Engineer: The target is a DUF3168 domain-containing protein from Alphaproteobacteria. Its site is mostly strands, bordered by a helix and loops.

Target sequence: MESALIAELLAAPSVKAKVVKRINWVRRPQGEALPAIVLHVIDRTPDVHHGGASGVVQARVQVDCWAASYAAAKSLARAVETALTARAFSRGAVRFDVILSIAERDDSFEEAGKPVFRTSLDLMVHHAAAS

Starting minibinder, 70 residues: HHLSAAERARQDQLEKLREYVRIVDRLIDGVDEAARSADGAGLERLRHRRRSYVRLRRKVAQKLRAVEAQ

Backbone model:
Amino acid sequence: MESALIAELLAAPSVKAKVVKRINWVRRPQGEALPAIVLHVIDRTPDVHHGGASGVVQARVQVDCWAASYAAAKSLARAVETALTARAFSRGAVRFDVILSIAERDDSFEEAGKPVFRTSLDLMVHHAAAS
Amino acid sequence: HHLSAAERARQDQLEKLREYVRIVDRLIDGVDEAARSADGAGLERLRHRRRSYVRLRRKVAQKLRAVEAQ
Repeated sequence: MESALIAELLAAPSVKAKVVKRINWVRRPQGEALPAIVLHVIDRTPDVHHGGASGVVQARVQVDCWAASYAAAKSLARAVETALTARAFSRGAVRFDVILSIAERDDSFEEAGKPVFRTSLDLMVHHAAAS
Repeated sequence: HHLSAAERARQDQLEKLREYVRIVDRLIDGVDEAARSADGAGLERLRHRRRSYVRLRRKVAQKLRAVEAQ
């Protein structure tokens, strides 16, 4: 799931144009340029079905869209939503049945005396092994 | 009448959440369609997927109601 999400985001021209390759899980690298994306798995519900077939896994993923301005953080969040949500797709060995963006929040911070902005998306991710 | 920036954002969120409910309903309908001709392990996989989509629909509907109540 994790590498497939990064690959799909990098395949979206509107995302790639903004972040180039600056997409990471868990940590934003110190000194990394903006804009950038950081993803977190908040919760995952594994399939416990006894039938032996791959089941659907439900994951909650937070996507942090970091930028040097509020407008740029929001614009990156819109590009992420367009790339991932409200559609089915496969990437590598993963089939994504649907991804929905159910919550959004905005924050600002100070780094080296300058404001930095973060728009966080809460995604509900339904995925399985690709057939 | 002017809508504040906060009220415009709320209305945009309502429209998005309503669209999401329609999308999940279509996913449930698609599972129900496929289930009419499935049996055995295939039917059990579709039933499990249906339960997952129903749970998703419930979460989206709960969020929609919460935003409507603001």

How do they meet?

Analyst: Binder helix 1 lies against the target's Glu81, Ala86, Val98, Leu100 and Ser101, while helix 2 covers target residues including Val56, Asp97, Met124 and His126. All structures and effects here come from a model's prediction and assessment of the interface, not from measurement. Each variant is compared with the parent sequence, the best design so far.

Engineer: What does Y53F/K63R do?

Analyst: On binder helix 2, Tyr53 rests against target Asp97, and Lys63 grazes target Ile102 and Ala103. Predicted binding is improved, and both changes are kept. Phe53 holds the same contact, while Arg63 hydrogen-bonds to the Ile102 backbone. That bond may explain the gain, but the changes' effects cannot be separated.

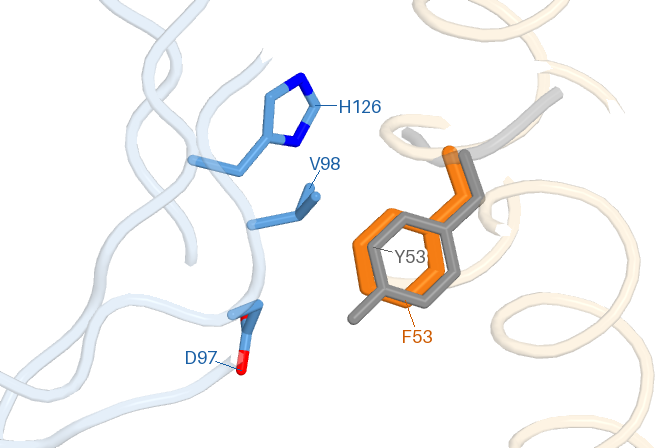
Y53F beside target Asp97, Val98 and His126, with the old side chain gray, the new one orange and target residues blue. Each close-up shows one of several predicted models, with close polar atoms joined by dashes; the description keeps to bonds found in a majority of the models.

Engineer: And L56R?

Analyst: Binder Leu56, on helix 2, nestles against target Leu100, Met124 and His126. This variant is a far poorer predicted binder, with no reliable placement on the target. A long, charged side chain probably cannot settle into that largely nonpolar patch.

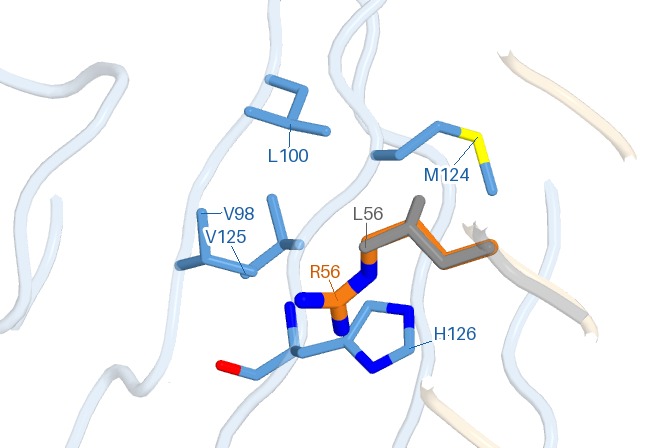
L56R overlaid on the parent's pose, near target Leu100, Met124 and His126.

Engineer: What about K16H, on helix 1?

Analyst: Binder Lys16 forms a salt bridge with target Glu81 and a hydrogen bond to the target's Ser101 backbone. Predicted binding is sharply reduced, and the docking becomes uncertain. Histidine, shorter and mostly neutral, likely lacks the reach and charge for these links.

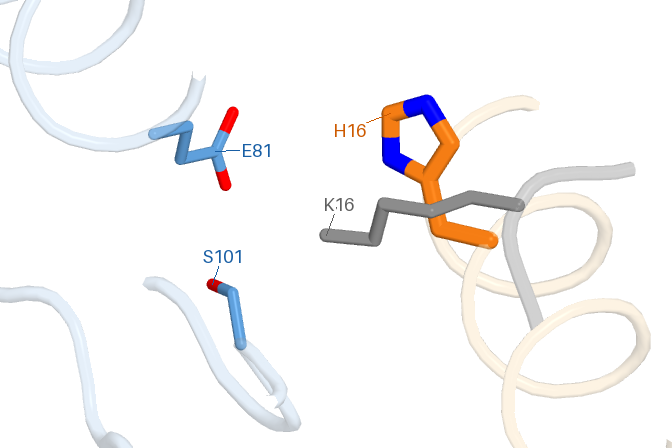
K16H with target Glu81 and Ser101.

Engineer: How does E44Y/H48V fare?

Analyst: On binder helix 2, Glu44 has no lasting contact, while His48 touches and hydrogen-bonds to target Asp47. Predicted binding is essentially unchanged, so the parent sequence stays. Tyr44 brushes target His49 and His50, Val48 meets target Val56, and binder Leu17, Arg51 and Phe53 gain packing. These contacts may simply offset the lost hydrogen bond.

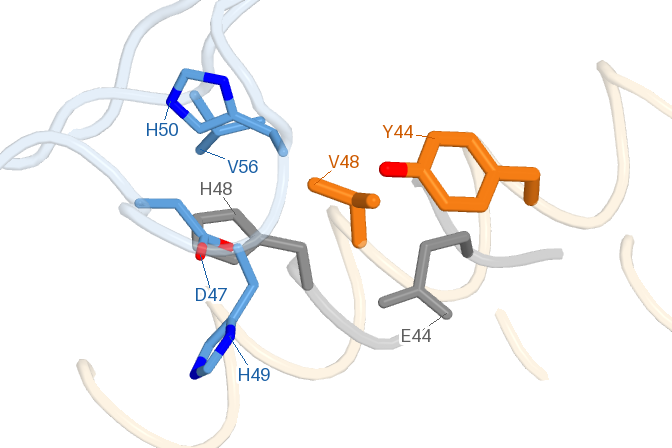
E44Y/H48V with target Asp47, His49, His50 and Val56.

Engineer: What happens with F53N/L56V?

Analyst: Binder Phe53 lies against target Asp97, and Leu56 against target Leu100, Met124 and His126. The pair is predicted to destabilize the complex greatly, leaving no trustworthy arrangement. Shrinking both side chains probably removes central packing, though either could be responsible.

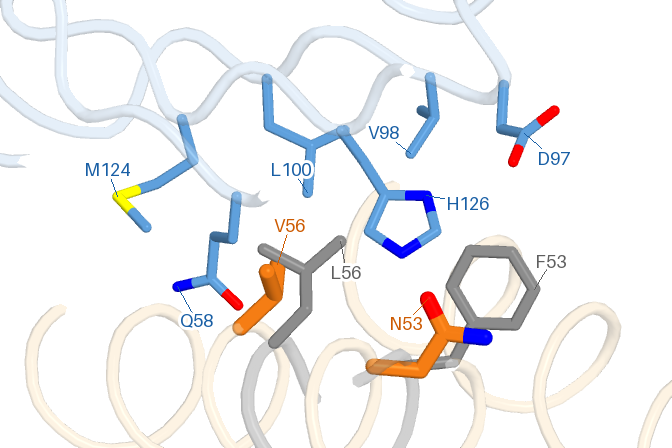
F53N/L56V with target Asp97, Leu100, Met124 and His126.

Engineer: And R22P?

Analyst: Binder Arg22, on helix 1, has no persistent target contact. The variant is a better predicted binder and becomes the parent sequence. Pro22 also stays off the target, but binder Lys16 gains a hydrogen bond to target Ser101, and Phe53 reaches target His126. Proline often bends or disrupts helices and might adjust this one, but its own contacts do not explain the gain.

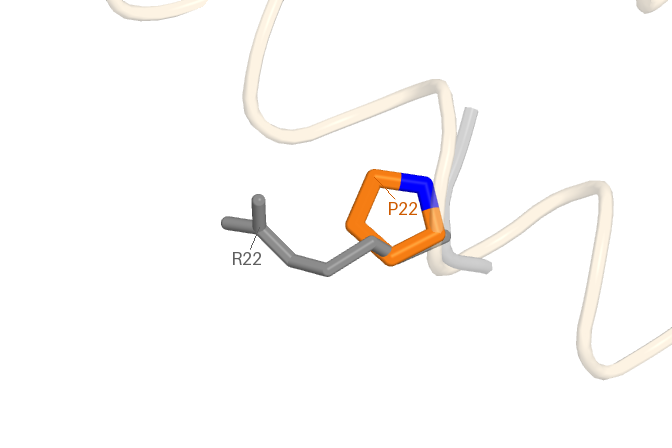
R22P, with no target residue close enough to draw.

Engineer: What does R45N do?

Analyst: Binder Arg45, on helix 2, leans on target Ser54. Predicted binding is about unchanged, and the change is not kept. Asn45 only skims target Ser54 and Val56, suggesting that close packing here contributes little.

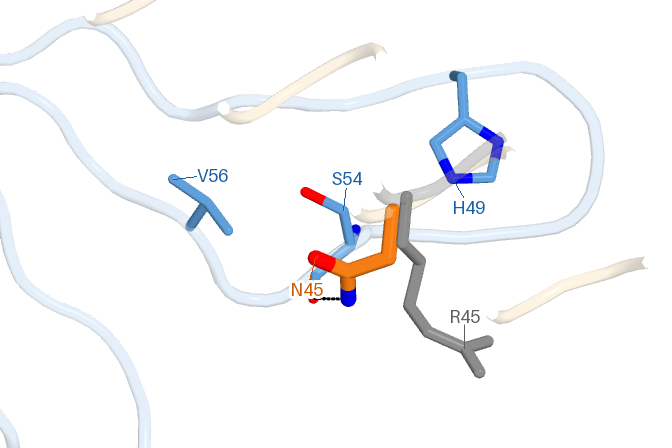
R45N with target His49, Ser54 and Val56.

Engineer: How about R55K/L56I?

Analyst: Binder Arg55 lightly touches target Gln58, and its neighbor Leu56 sits on target Leu100, Met124 and His126. Predicted binding is greatly reduced. Lys55 gains a salt bridge to target Asp47, but Ile56 retains only His126, and binder Arg49 approaches the similarly charged target Arg95. Isoleucine branches nearer the backbone and may fit the patch badly, although this variant does not isolate it.

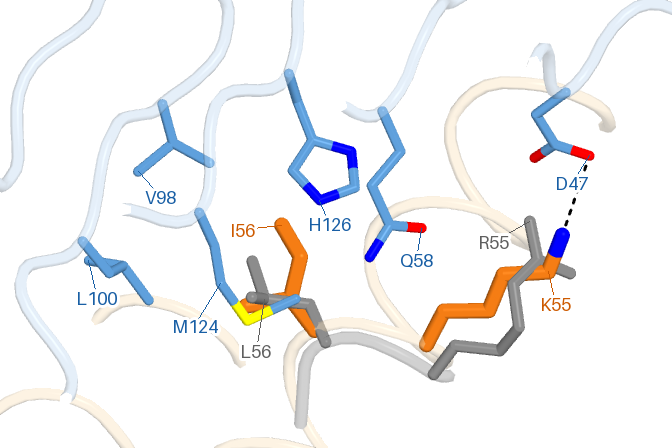
R55K/L56I with target Asp47, Gln58, Leu100, Met124 and His126.

Engineer: And H48V/V60D?

Analyst: Both helix 2 residues make glancing contacts in this parent sequence: His48 with target Val48 and His49, and Val60 with target Leu100 and Ile102. The result is a much poorer predicted binder, without a dependable docking. Since H48V is tolerated alongside E44Y, the likelier cause is Asp60 bringing charge beside nonpolar target residues.

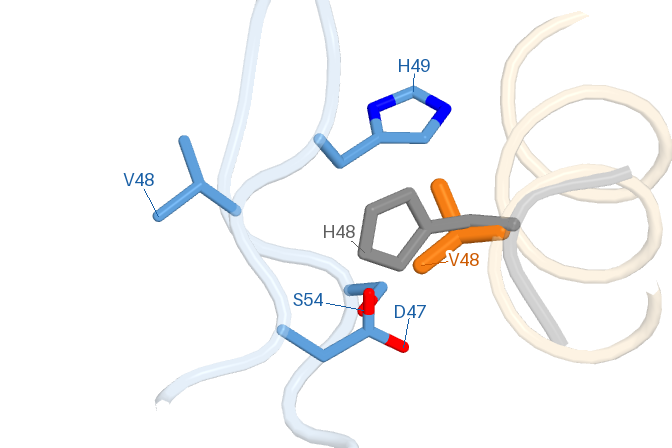
H48V overlaid on the parent's pose, near target Asp47, Val48, His49 and Ser54.

Engineer: What comes of Y20R/E44D?

Analyst: Binder Tyr20, on helix 1, covers target Leu100 and Ser101 and hydrogen-bonds to the latter's backbone. Binder Glu44 just reaches target His49. These changes are predicted to destabilize the complex severely, and no clear binding position emerges. Losing the tyrosine ring and hydroxyl seems the larger cost, given how little Glu44 touches.

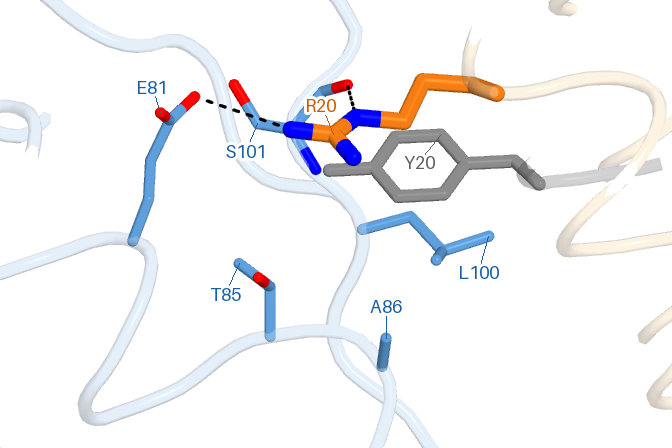
Y20R with target Glu81, Thr85, Ala86, Leu100 and Ser101.

Engineer: And Y20I/F53Y?

Analyst: Tyr20 starts with those same contacts, while binder Phe53 lies against target Asp97 and His126. Predicted binding is reduced by a wide margin. The binder shifts, with Ile20 keeping only Leu100 and Tyr53 only Asp97. Binder Lys16 and Arg63 lose their hydrogen bonds to the target backbone. Lys16 gains a salt bridge to target Glu104 but nears the positive target Arg78. The starting design accommodates Tyr53, so Y20I is the stronger suspect.

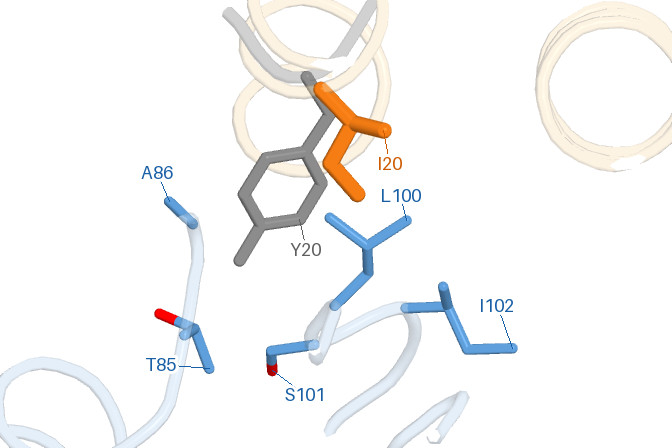
Y20I with target Thr85, Ala86, Leu100, Ser101 and Ile102.

Engineer: What about R63Y?

Analyst: Binder Arg63 lies along target Ile102 and Ala103 and hydrogen-bonds to the Ile102 backbone. This is a poorer predicted binder. Tyr63 still touches Ile102 but lacks the bond, and binder Lys16 loses its bond to the target's Ser101 backbone. Arginine's flexible reach and donor groups probably suit this strand better than a ring.

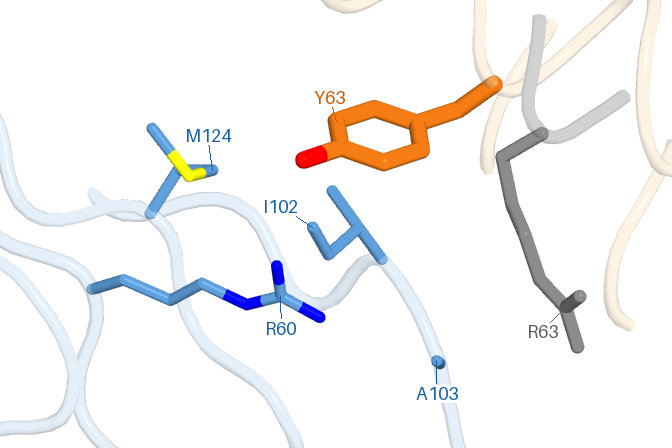
R63Y with target Arg60, Ile102, Ala103 and Met124.

Engineer: How does F53R fare?

Analyst: Binder Phe53 contacts target Asp97 and His126. The change is predicted to destabilize the complex strongly. Arg53 hardly reaches Asp97 and forms no salt bridge, and binder Arg45 leaves target Ser54. Despite the nearby acid, this position appears to favor aromatic packing over an opposite charge.

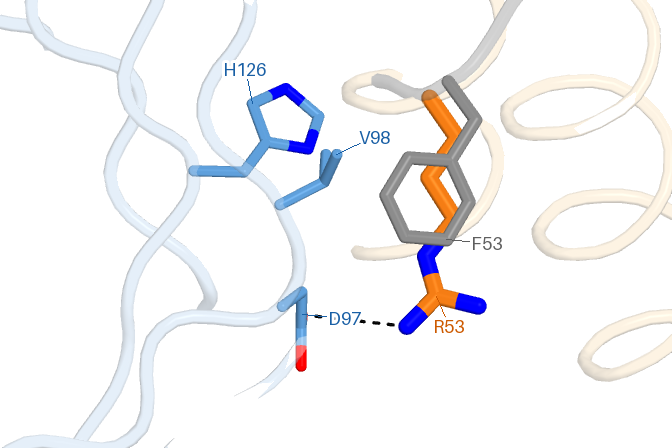
F53R with target Asp97, Val98 and His126.

Engineer: And R49L?

Analyst: Binder Arg49, on helix 2, rests on target Val56 and forms a salt bridge with target Asp97. Predicted binding is heavily reduced, and the binder's placement is unresolved. Leucine offers nonpolar surface but cannot pair with an acid, which suggests the charge matters.

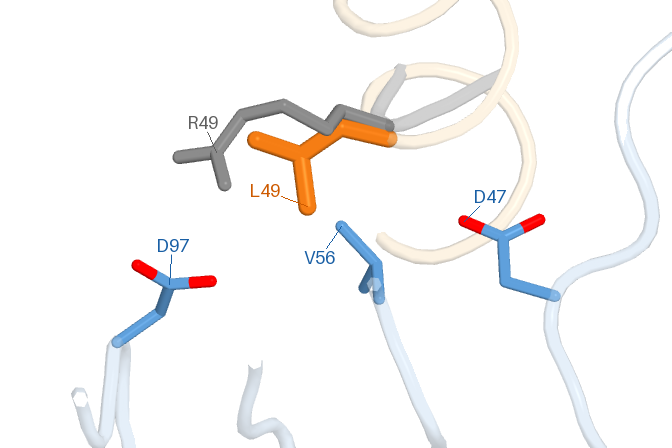
R49L overlaid on the parent's pose, near target Asp47, Val56 and Asp97.

Engineer: What does G30R do?

Analyst: Binder Gly30, on helix 1, makes no consistent target contact. Predicted binding is effectively unchanged, and the parent sequence stands. Arg30 finds no partner either, which probably explains the tolerance. Binder Arg49 moves near target Arg95 without evident cost.

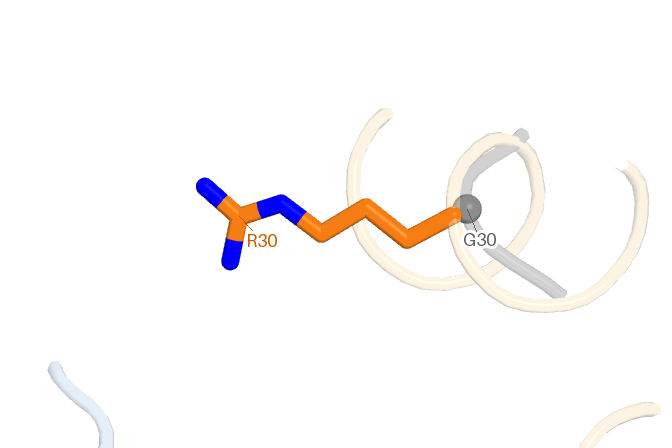
G30R, with no target residue near enough to show.

Engineer: How about E15A/R49K?

Analyst: Binder Glu15, on helix 1, has no regular target partner, while Arg49 engages target Val56 and Asp97. Together the changes are predicted to stabilize the complex, and both enter the parent sequence. Ala15 stays clear of the target, and Lys49 preserves the packing and salt bridge. The contacts reveal neither why this helps nor which change is responsible.

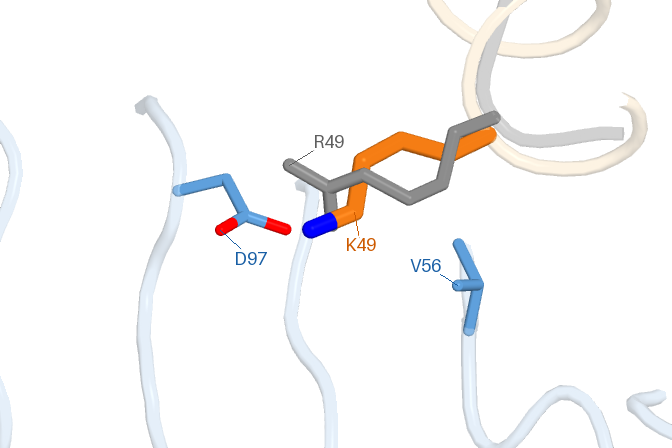
R49K with target Val56 and Asp97.

Engineer: And L17F/K59E?

Analyst: Binder Leu17 and Lys59, on helices 1 and 2 respectively, both touch target Ile102. Predicted binding is roughly unchanged, so neither change is adopted. Phe17 and Glu59 both keep that contact. Binder Ser52 leaves target Gln58, and binder Arg63 loses its hold on Ile102 and nears target Arg60. The contacts do not explain why these losses cost so little.

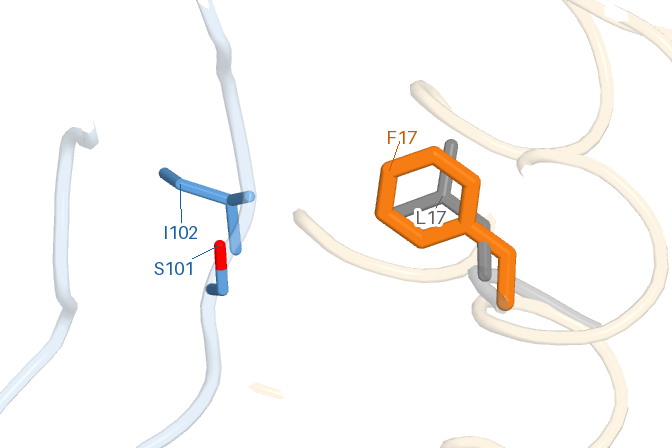
L17F with target Ser101 and Ile102.

Engineer: What happens with I23L?

Analyst: Binder Ile23, on helix 1, sits against target Ala86. Predicted binding is reduced. Leu23 still meets Ala86, but binder Ser52 loses its packing with target Gln58. The different branching may subtly alter how the helices sit.

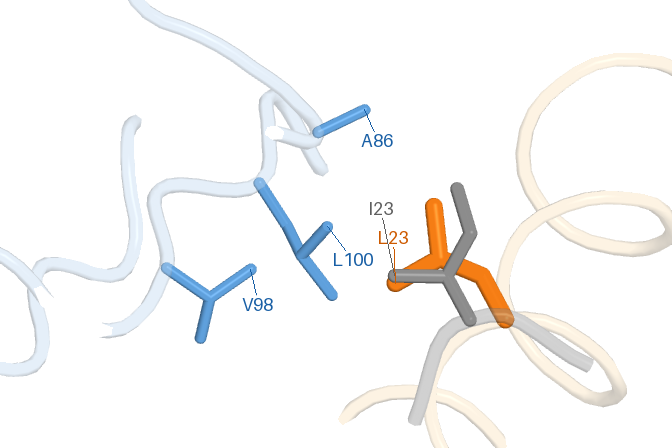
I23L with target Ala86, Val98 and Leu100.

Engineer: And Q13M/I23L?

Analyst: Binder Gln13, on helix 1, hydrogen-bonds to the target's Ile102 backbone, while Ile23 touches target Ala86. The variant is a poorer predicted binder. Met13 trades the bond for packing on target Ile102 and Ala103, and Leu23 keeps Ala86. Binder Lys16 loses its hydrogen bonds to target Ser101, and Ser52 again leaves target Gln58. I23L alone is already unfavorable, so Q13M offers no rescue, but its own effect is unclear.

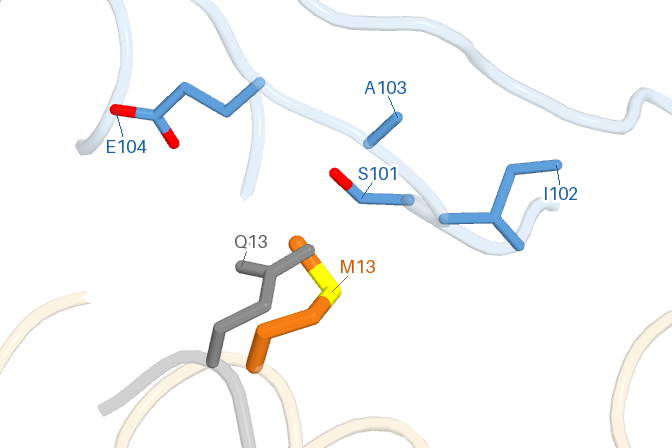
Q13M with target Ser101, Ile102, Ala103 and Glu104.

Engineer: Which design is best overall?

Analyst: The one carrying E15A/R22P/R49K/Y53F/K63R. It is a far better predicted binder than the start, with a confidently modelled interface.

Final sequence: HHLSAAERARQDQLAKLREYVPIVDRLIDGVDEAARSADGAGLERLRHKRRSFVRLRRKVAQRLRAVEAQ

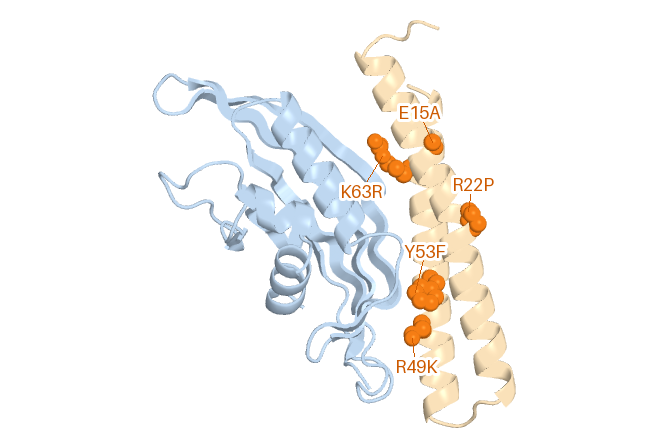
The final complex, with the target pale blue, the binder pale orange and side chains that differ from the start as orange spheres.

Engineer: What does this target want from a binder?

Analyst: The predictions favor a closely fitted nonpolar center: binder Leu56 on target Leu100, Met124 and His126, an aromatic ring at binder position 53, and binder Ile23 against target Ala86. Binder Tyr20 appears to supply both packing and a backbone hydrogen bond.

Around that center, they favor lysine at binder position 16 for target Glu81 and Ser101, and a long positive side chain at 49 for target Asp97. Binder Gln13 and Arg63 bond to the target's Ile102 backbone, though the evidence that those bonds are needed is weaker. Binder positions 17, 30, 44, 45, 48 and 59 look more tolerant.

The predictions argue against arginine at 53 or 56, losing the positive charge at 16 or 49, and probably an acid at 60 or removing the ring at 20. Even swaps between leucine and isoleucine deserve caution, because shape seems to matter here as well as hydrophobicity.